# Reading an antibody interface with a glutaredoxin domain

The target is a glutaredoxin domain-containing protein.

Target sequence: MAKVIMYTTVTCPFCKMQKDYLNSKNIQFSEILVDENPDEAQKMIEISGQMGVPFTIITKDNGLQENILGFDKARIDAALGLANSE

Starting antibody Fv: VH: QVQLVQSGAEVKKPGSSVKVSCKASGYTFKNSWIEWVRQAPGQGLEWMGIIFPLVGNTDYNQRFKGRVTITADESTSTAYMELSSLRSEDTAVYYCARAKFIGPPDDDLWGQGTLVTVSS VL: DIVMTQTPLSLSVTPGQPASISCRSSQSLLDDDGHLILHWYLQKPGQSPQLLIYEASNRASGVPDRFSGSGSGTDFTLKISRVEAEDVGVYYCMQLLETPYTFGQGTKLEIK

Predicted structure:
């Protein structure tokens, strides 16, 4: 089962868009709200090299990890095996 | 100094298109979203859409039914809003605004506004 | 779309007196993490809008403490404890819970 971690902020419209999408596909995910968690914001910046949200880390069952900036539906679908989803 | 400077006023005929520019300076353009809001004369504010410039994500108010296109050029730190198939009802002042990724939005930033007049 | 309804649409206030503006949303503005995603803006004559209050109750930087916001769920209030001449303009509430983001109709504040 893939592990999905999403870094977000309170007023992030693309974060809400991505959460709605994942929920519509019954995909479980963990949300890290970085504007309330300064240490997590620092981790996100170190991993991604930038400050933008959403930033998503998908760890596949084989241990391979995909780091996805923004709501990139095509990359999310590919990483989760959702290709050809509606 | 941190600012958003918009292109000048335009007069357009019905059926044409307008493209308003919004140039950012004094901050790192890729570190924020850009929103577009319009205001018809004597009317309230209407949200048009938003862009994540670094990745190109956009979300539009469906009221405009595909007539709005928002783009960004990172190399010039400039966002654009294009409204097609103009009608007299599109006469308004068009604003761009920065929305920060992280932190409280208490240092919000708006462009000066661009009057677009659509007349036959 | 979330509909935002402001009352009153126009308000005439004697300097030094309090003012109160109400904003009601068609659905709760409480997000999953317990935040009220409601902002208040002031548009002074001839100017771009400026943020006054974010997340229902937090004053934006540089906003005088005579401005306060409160509310819960669907009912929100902006209060000015003592109106000054510089407070003239149109006040808008705005929801940012979900796109399309929407504004109230505006409340025009005048000094009488």
């Amino acid at each position: 089962m893939a592990k999905v971690i999403m870094y977000t902020t309170v007023t992030c419209p693309f974060c809400k868009m991505q959460k709605d999408y994942l929920n519509s596909k019954n995909i479980q995910f963990s949300e890290i709200l970085v504007d309330e968690n300064p240490d997590e914001a620092q981790k996100m910046i170190e991993i991604s090299g930038q400050m933008g949200v959403p930033f998503t880390i998908i760890t596949k069952d084989n241990g391979l990890q995909e780091n996805i900036l923004g709501f990139d539906k095509a990359r999310i679908d590919a990483a989760l095996g959702l290709a050809n989803s509606e | 100094q941190v600012q958003l400077v918009q292109s000048g006023a335009e007069v357009k005929k019905p059926g044409s298109s307008v493209k308003v520019s919004c140039k950012a300076s004094g901050y790192t353009f890729k570190n924020s979203w850009i929103e577009w809001v319009r205001q018809a004369p004597g009317q309230g504010l209407e949200w048009m859409g938003i862009i994540f410039p670094l990745v190109g994500n956009t979300d539009y108010n469906q009221r405009f039914k595909g007539r709005v296109t928002i783009t960004a050029d990172e190399s010039t730190s400039t966002a654009y809003m294009e409204l097609s198939s103009l009608r007299s009802e599109d006469t308004a002042v068009y604003y761009c605004a920065r929305a920060k990724f992280i932190g409280p939005p208490d240092d919000d930033l708006w462009g000066q506004g661009t009057l677009v007049t659509v007349s036959s | 779309d979330i509909v935002m309804t402001q009352t009153p649409l126009s308000l005439s206030v004697t300097p030094g007196q309090p003012a109160s503006i109400s904003c009601r949303s068609s659905q709760s503005l409480l997000d999953d993490d317990g935040h009220l995603i409601l902002h208040w803006y002031l548009q002074k004559p001839g100017q771009s809008p400026q943020l006054l209050i974010y997340e229902a109750s937090n004053r934006a930087s540089g906003v005088p403490d005579r401005f306060s916001g409160s509310g819960s769920g669907t009912d929100f209030t902006l209060k000015i404890s003592r109106v000054e001449a510089e407070d003239v303009g149109v006040y808008y509430c705005m929801q940012l819970l979900e796109t399309p983001y929407t504004f109230g109709q505006g409340t025009k504040l005048e000094i009488k």

All structures and outcomes here are computational predictions of the interface, not measurements.

## The heavy-chain loops

The first candidate changes H:phenylalanine 101 to glycine and H:isoleucine 102 to valine (H: and L: mark the binder's heavy and light chains, each numbered sequentially; unprefixed residues are the target's). Its predicted grip stays about the same, so neither mutation is kept.

H:Phe101 lies against Met51 and Gly52 and hydrogen-bonds to Thr9 through its backbone, while glycine only grazes the target. H:Val102 keeps Met51 but loses Val34. New contacts elsewhere, including L:Glu55 with Val10, may compensate.

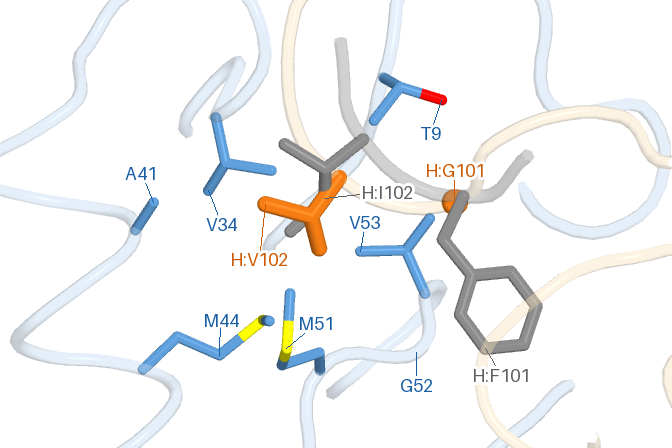
H:phenylalanine 101 to glycine and H:isoleucine 102 to valine near Thr9, Val34 and Met51, with old side chains gray, new ones orange and target residues blue. In every panel, a dashed line is a polar contact in that particular model; only those that persist from model to model count as bonds in the text.

The model suggests that changing H:threonine 58 to leucine leaves affinity about where it was. Both side chains only brush Phe14 and Met17, so the extra hydrocarbon finds no new partner. Threonine stays.

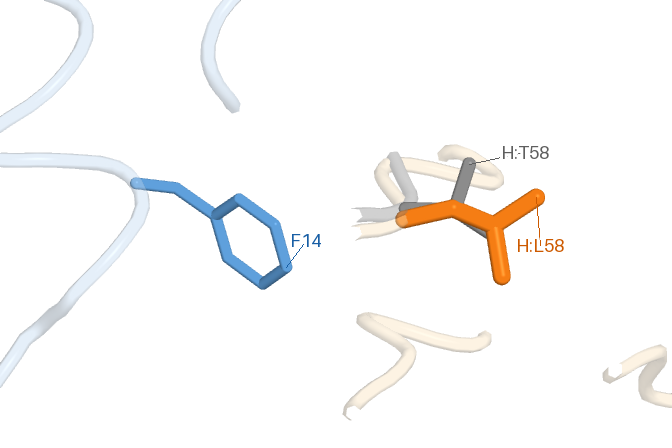
H:threonine 58 to leucine beside Phe14.

The candidate with H:glycine 103 to serine is expected to bind far worse, and the model cannot place it reliably. Glycine has only a glancing contact with Asp35, which does not explain the loss. Its unusual backbone freedom may help shape CDR-H3.

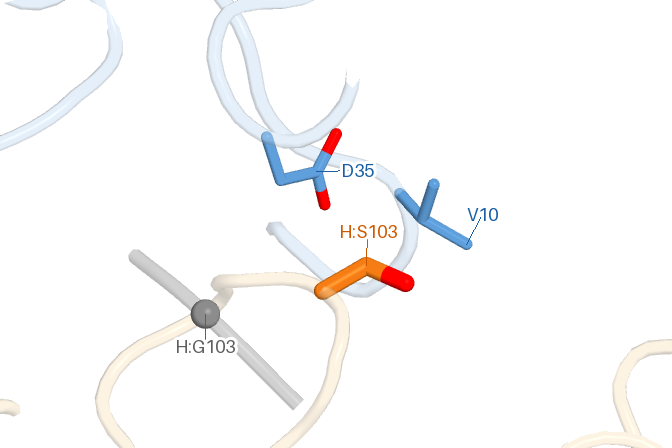
H:glycine 103 to serine, overlaid on the earlier pose near Val10 and Asp35.

With H:asparagine 31 to tyrosine, H:asparagine 57 to valine and H:isoleucine 102 to arginine, predicted affinity falls sharply, and no dependable complex emerges. H:Asn57 normally meets Phe14 and Phe71 and hydrogen-bonds to the Phe71 backbone, which a valine side chain cannot do. The other mutations bring bulk and charge to positions touching nonpolar Met51. Any of them could be responsible.

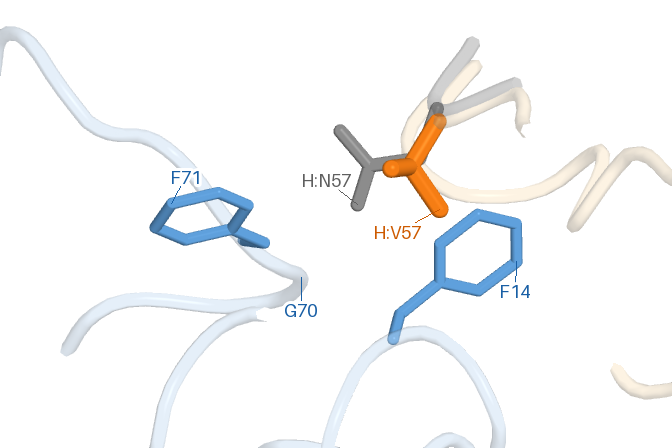
H:asparagine 57 to valine, overlaid on the earlier pose near Phe14, Gly70 and Phe71.

## CDR-H2 and the light-chain edge

Combining H:phenylalanine 52 to isoleucine, L:histidine 35 to tyrosine and L:glutamate 55 to arginine brings a large computed loss in binding. The candidate gives up an aromatic ring lying against Phe14, Gly52, Leu69 and Gly70, replaces the histidine that hydrogen-bonds to Glu36, and reverses a charge near Val10. Its placement is too uncertain to reveal what the new side chains do.

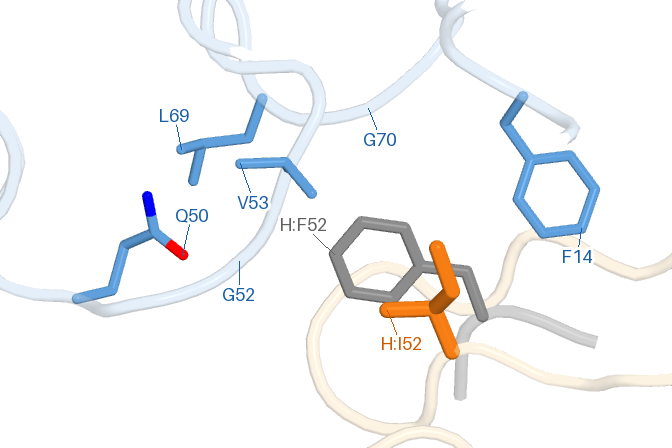
H:phenylalanine 52 to isoleucine among Phe14, Gly52, Leu69 and Gly70.

Mutating H:isoleucine 51 to tryptophan and H:asparagine 57 to tryptophan greatly weakens predicted binding, again leaving the bound position unresolved. H:Ile51 hardly reaches Phe14, whereas H:Asn57 fits against Phe14 and Phe71. Such large rings may crowd the loop or cost the hydrogen bond to Phe71. The starting sequence remains the best design so far.

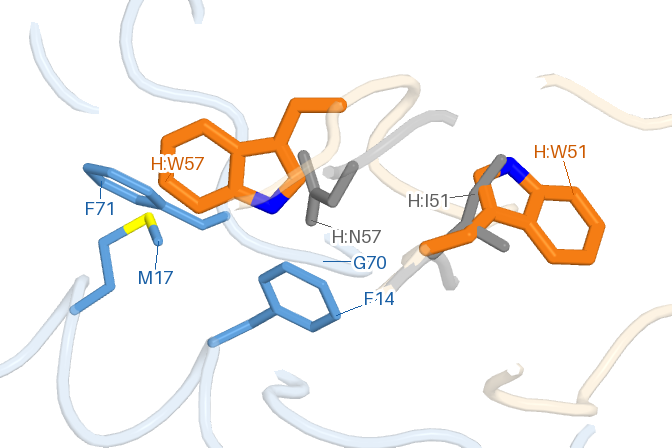
H:isoleucine 51 and H:asparagine 57, each changed to tryptophan, overlaid on the earlier pose near Phe14, Met17 and Phe71.

The binder is next altered by H:phenylalanine 52 to aspartate and L:aspartate 33 to asparagine. Its modelled grip tightens greatly, and both mutations are carried forward.

H:Asp52 retains only Phe14 from the ring's former partners, while H:Val55 picks up Gly70 and H:Phe101 loses Met51. L:Asp33 had held a negative charge close to the negative Glu31; neutral asparagine removes that repulsion and still touches Leu33. Charge relief is a plausible cause, though neither mutation is tested alone.

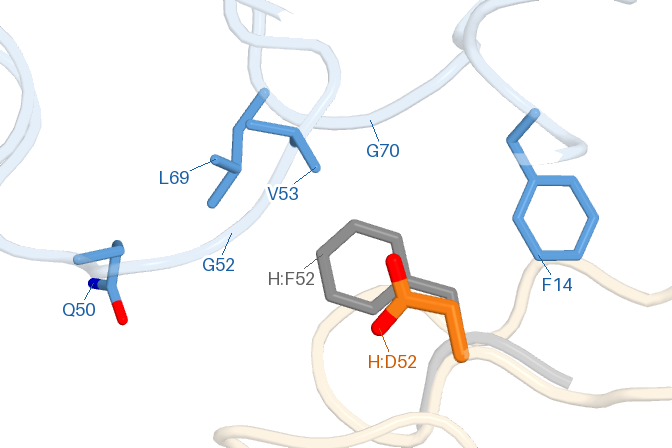
H:phenylalanine 52 to aspartate among Phe14, Gly52, Leu69 and Gly70.

## The Met51 and Met17 patches

The model suggests that H:asparagine 31 to methionine, H:isoleucine 102 to methionine and H:glycine 103 to valine together lower affinity. H:Met31 shifts from Met51 to Gln50, H:Met102 trades Val34 for Met44, and H:Val103 finds no lasting partner. CDR-H2 also loses contacts, including the H:Asn57 hydrogen bond, which hints that the effects spread beyond the mutated loops.

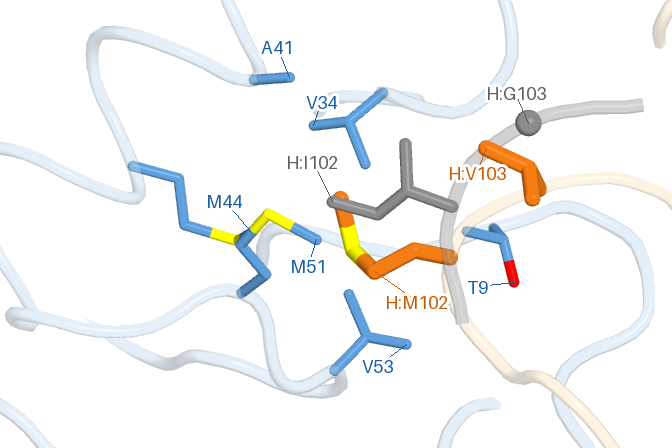
H:isoleucine 102 to methionine and H:glycine 103 to valine near Val34, Met44 and Met51.

The candidate with H:threonine 58 to isoleucine is predicted to bind better and becomes the best design so far. Either residue merely skims Phe14, so the contacts do not explain the gain. Isoleucine keeps threonine's branching next to the backbone while being more hydrophobic, which might steady the loop. Leucine, which made no clear difference in the starting design, branches farther out.

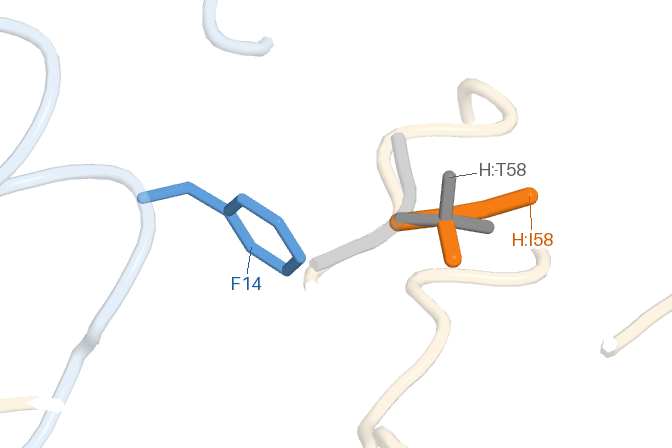
H:threonine 58 to isoleucine beside Phe14.

With H:aspartate 59 to alanine and L:threonine 99 to tyrosine, computed affinity falls. Alanine keeps Met17 but no longer reaches Phe14. The tyrosine meets Met17, where threonine had only brushed Pro13. That added contact apparently does not repay what the pair costs.

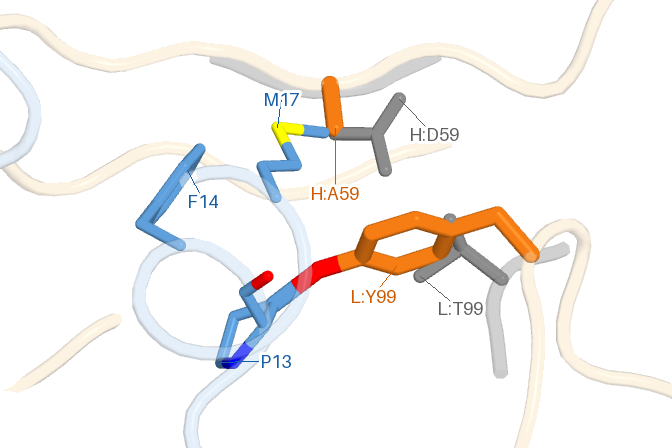
H:aspartate 59 to alanine and L:threonine 99 to tyrosine near Pro13, Phe14 and Met17.

Changing H:asparagine 31 to isoleucine brings a predicted loss in binding. Both residues rest against Met51, so the contacts offer no explanation. A small polar side chain may simply suit this spot, consistent with the poorer candidates that carried tyrosine or methionine here.

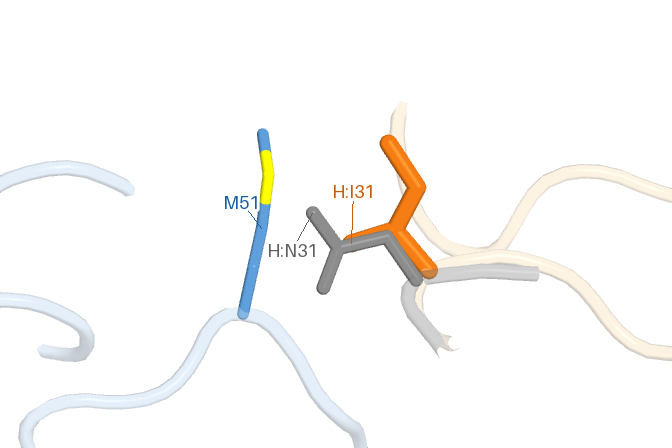
H:asparagine 31 to isoleucine beside Met51.

## Around Pro13 and Phe14

Mutating H:tryptophan 33 to valine and H:aspartate 52 to valine severely weakens modelled binding. The broad tryptophan ring covers Cys12, Pro13, Phe14 and Val53, and valine holds on to none of them. H:Val52 still meets Phe14, and L:Tyr101 gains Pro13. The missing ring is the likeliest cause, although losing the aspartate may contribute.

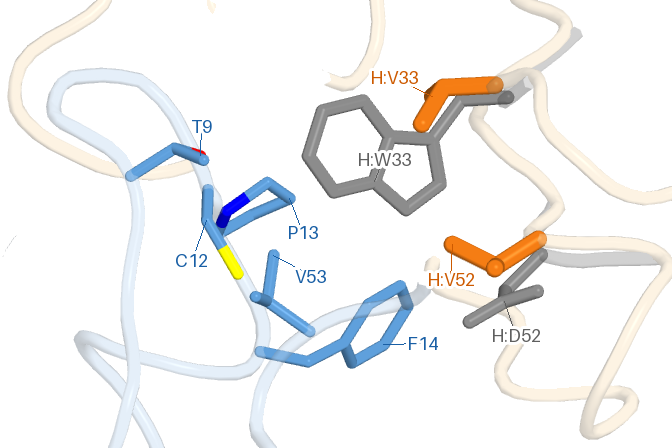
H:tryptophan 33 to valine and H:aspartate 52 to valine near Cys12, Pro13, Phe14 and Val53.

Another candidate changes H:isoleucine 50 to valine, H:phenylalanine 101 to valine and L:isoleucine 37 to leucine. Its predicted grip tightens, and all three mutations join the best design so far.

H:Val101 gives up Met51, keeps Gly52 and regains the backbone hydrogen bond to Thr9 seen in the starting design. H:Val50 still sits against Pro13 and Phe14, L:Leu37 remains at the fringe of Val10 and Thr11, and H:Asp59 loses Phe14. Valine may let the CDR-H3 backbone settle better, but the gain belongs to the group.

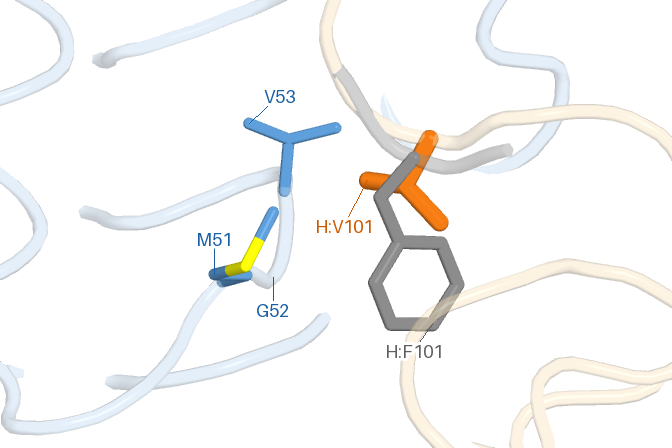
H:phenylalanine 101 to valine near Met51, Gly52 and Val53.

The model suggests that H:valine 50 to phenylalanine, L:histidine 39 to asparagine and L:glutamate 55 to phenylalanine leave affinity lower than before. H:Phe50 keeps the same partners, L:Phe55 fits more closely against Val10 and Thr11, and neither residue at L:39 consistently meets the target. However, H:Trp33 trades Phe14 for Thr11, H:Val101 loses Gly52, and L:Asn33 loses a hydrogen bond it has by now formed with Glu31. The added bulk may displace useful contacts.

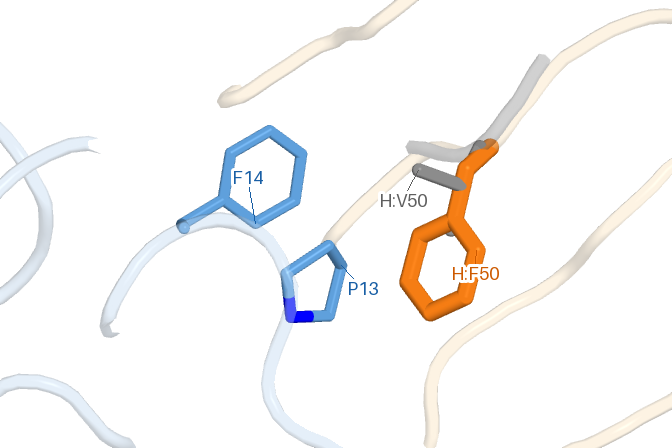
H:valine 50 to phenylalanine beside Pro13 and Phe14.

The candidate with H:tryptophan 33 to phenylalanine is expected to bind about equally well, so tryptophan stays. The smaller ring loses Val53 but still covers Cys12, Pro13 and Phe14. Set beside the earlier valine, this suggests that an aromatic face matters more than tryptophan's full size.

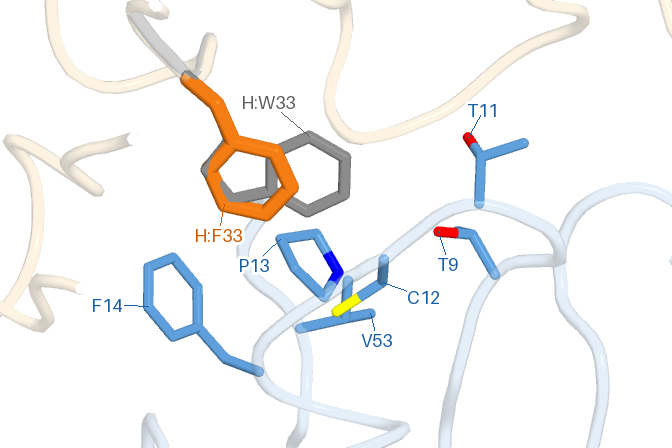
H:tryptophan 33 to phenylalanine near Cys12, Pro13, Phe14 and Val53.

## The Gln50 loop and the acidic edge

Together, H:lysine 30 to glutamate, H:aspartate 52 to asparagine and H:leucine 54 to glycine produce a computed loss in binding. H:Asn52 keeps Phe14 and adds a hydrogen bond to the Val53 backbone. But glycine surrenders leucine's fit against Gln50 and Leu69, and H:Glu30 loses lysine's faint contact with Gln50. The lost packing may outweigh the new bond.

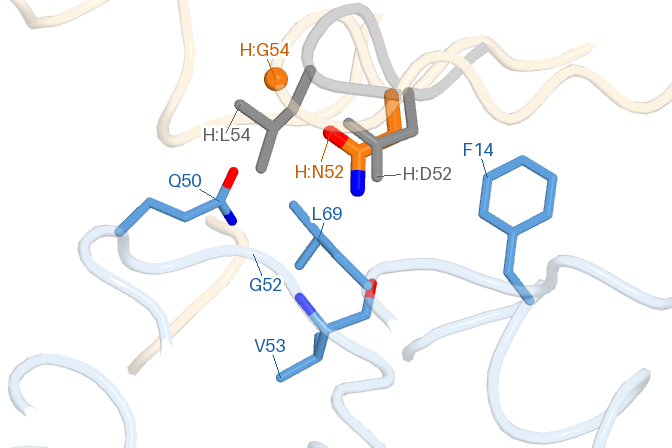
H:aspartate 52 to asparagine and H:leucine 54 to glycine near Phe14, Gln50, Val53 and Leu69.

Mutating H:isoleucine 102 to tryptophan leaves predicted binding essentially as it is. Isoleucine now touches only Met51, whereas tryptophan also reaches Val34, Ala41, Met44 and Ile45 and hydrogen-bonds to the Met51 backbone. Accommodating the ring may carry an offsetting cost, since neighboring H:Val101 loses Gly52. Isoleucine is retained.

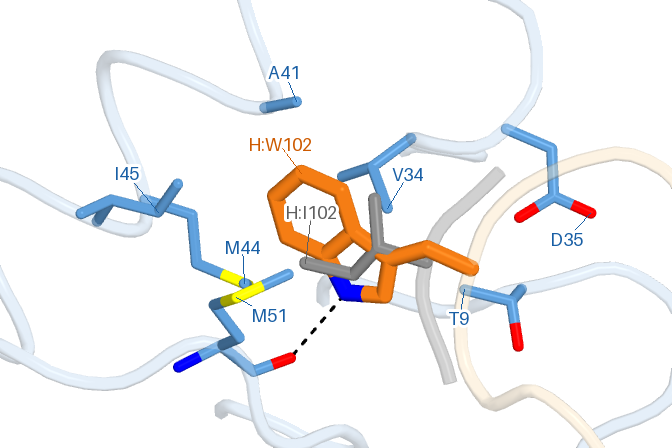
H:isoleucine 102 to tryptophan among Val34, Ala41, Met44, Ile45 and Met51.

The binder is then altered by H:leucine 54 to tyrosine, L:asparagine 33 to arginine and L:histidine 35 to valine. Its modelled grip loosens greatly, and the candidate is set aside.

Tyrosine keeps Gln50 and Leu69. L:Arg33 forms a salt bridge with Glu31 but also approaches the positive Lys19. L:Val35 retains Val10 without histidine's hydrogen bond to Glu36, and H:Val101 loses its bond to Thr9. Repulsion and lost hydrogen bonds plausibly overwhelm the salt bridge.

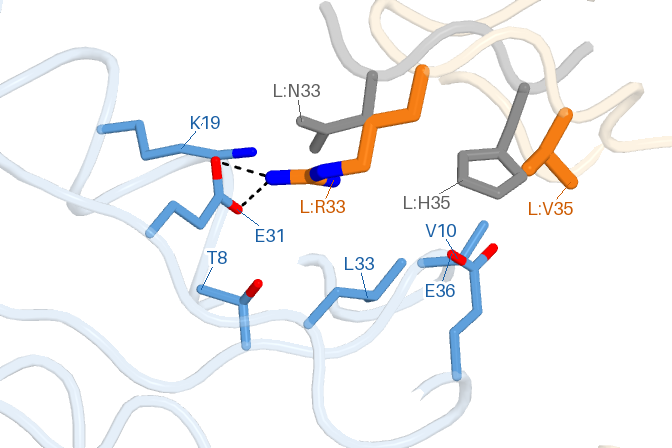
L:asparagine 33 to arginine and L:histidine 35 to valine near Val10, Lys19, Glu31 and Glu36.

## The whole interface

The best design overall carries H:Val50, H:Asp52, H:Ile58, H:Val101, L:Asn33 and L:Leu37. It is predicted to bind far better than the start, with a confidently modelled interface.

Final design: VH: QVQLVQSGAEVKKPGSSVKVSCKASGYTFKNSWIEWVRQAPGQGLEWMGVIDPLVGNIDYNQRFKGRVTITADESTSTAYMELSSLRSEDTAVYYCARAKVIGPPDDDLWGQGTLVTVSS VL: DIVMTQTPLSLSVTPGQPASISCRSSQSLLDDNGHLLLHWYLQKPGQSPQLLIYEASNRASGVPDRFSGSGSGTDFTLKISRVEAEDVGVYYCMQLLETPYTFGQGTKLEIK

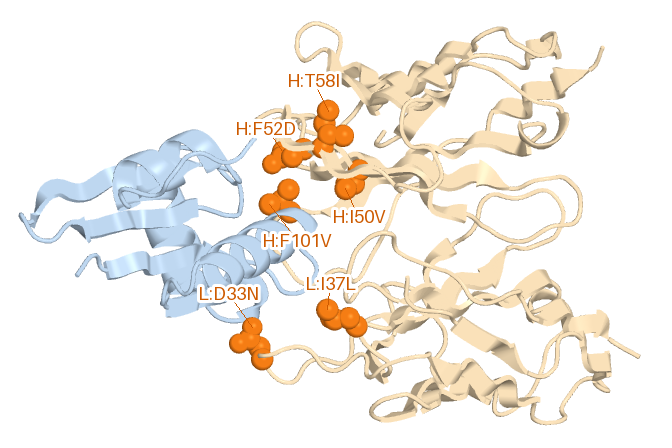
The final complex, with the target pale blue, the binder pale orange and side chains that differ from the start as orange spheres.

The predictions favor an aromatic ring at H:33 over Cys12, Pro13 and Phe14, with tryptophan and phenylalanine about equal. Around it, they favor compact H:Val50 and H:Asp52, though each arrived with other mutations, and isoleucine at H:58. Nonpolar H:Leu54 and H:Val55 cover Leu69, H:Asn57 bonds to the Phe71 backbone, and H:Asp59 meets Met17.

Near Met51, the modelled preference is for asparagine at H:31 and a hydrophobic residue at H:102, where extra size brings no clear gain. Valine at H:101 leaves the backbone able to bond to Thr9. On the light chain, the favored residues are polar hydrogen-bonders: neutral L:Asn33 for Glu31 and L:His35 for Glu36.

The predictions argue against replacing H:Gly103 or removing the ring at H:33. Less directly, they discourage bulk at H:50 and H:57, a missing side chain at H:54, and either charge at L:33, where Glu31 can repel an acid and Lys19 a base.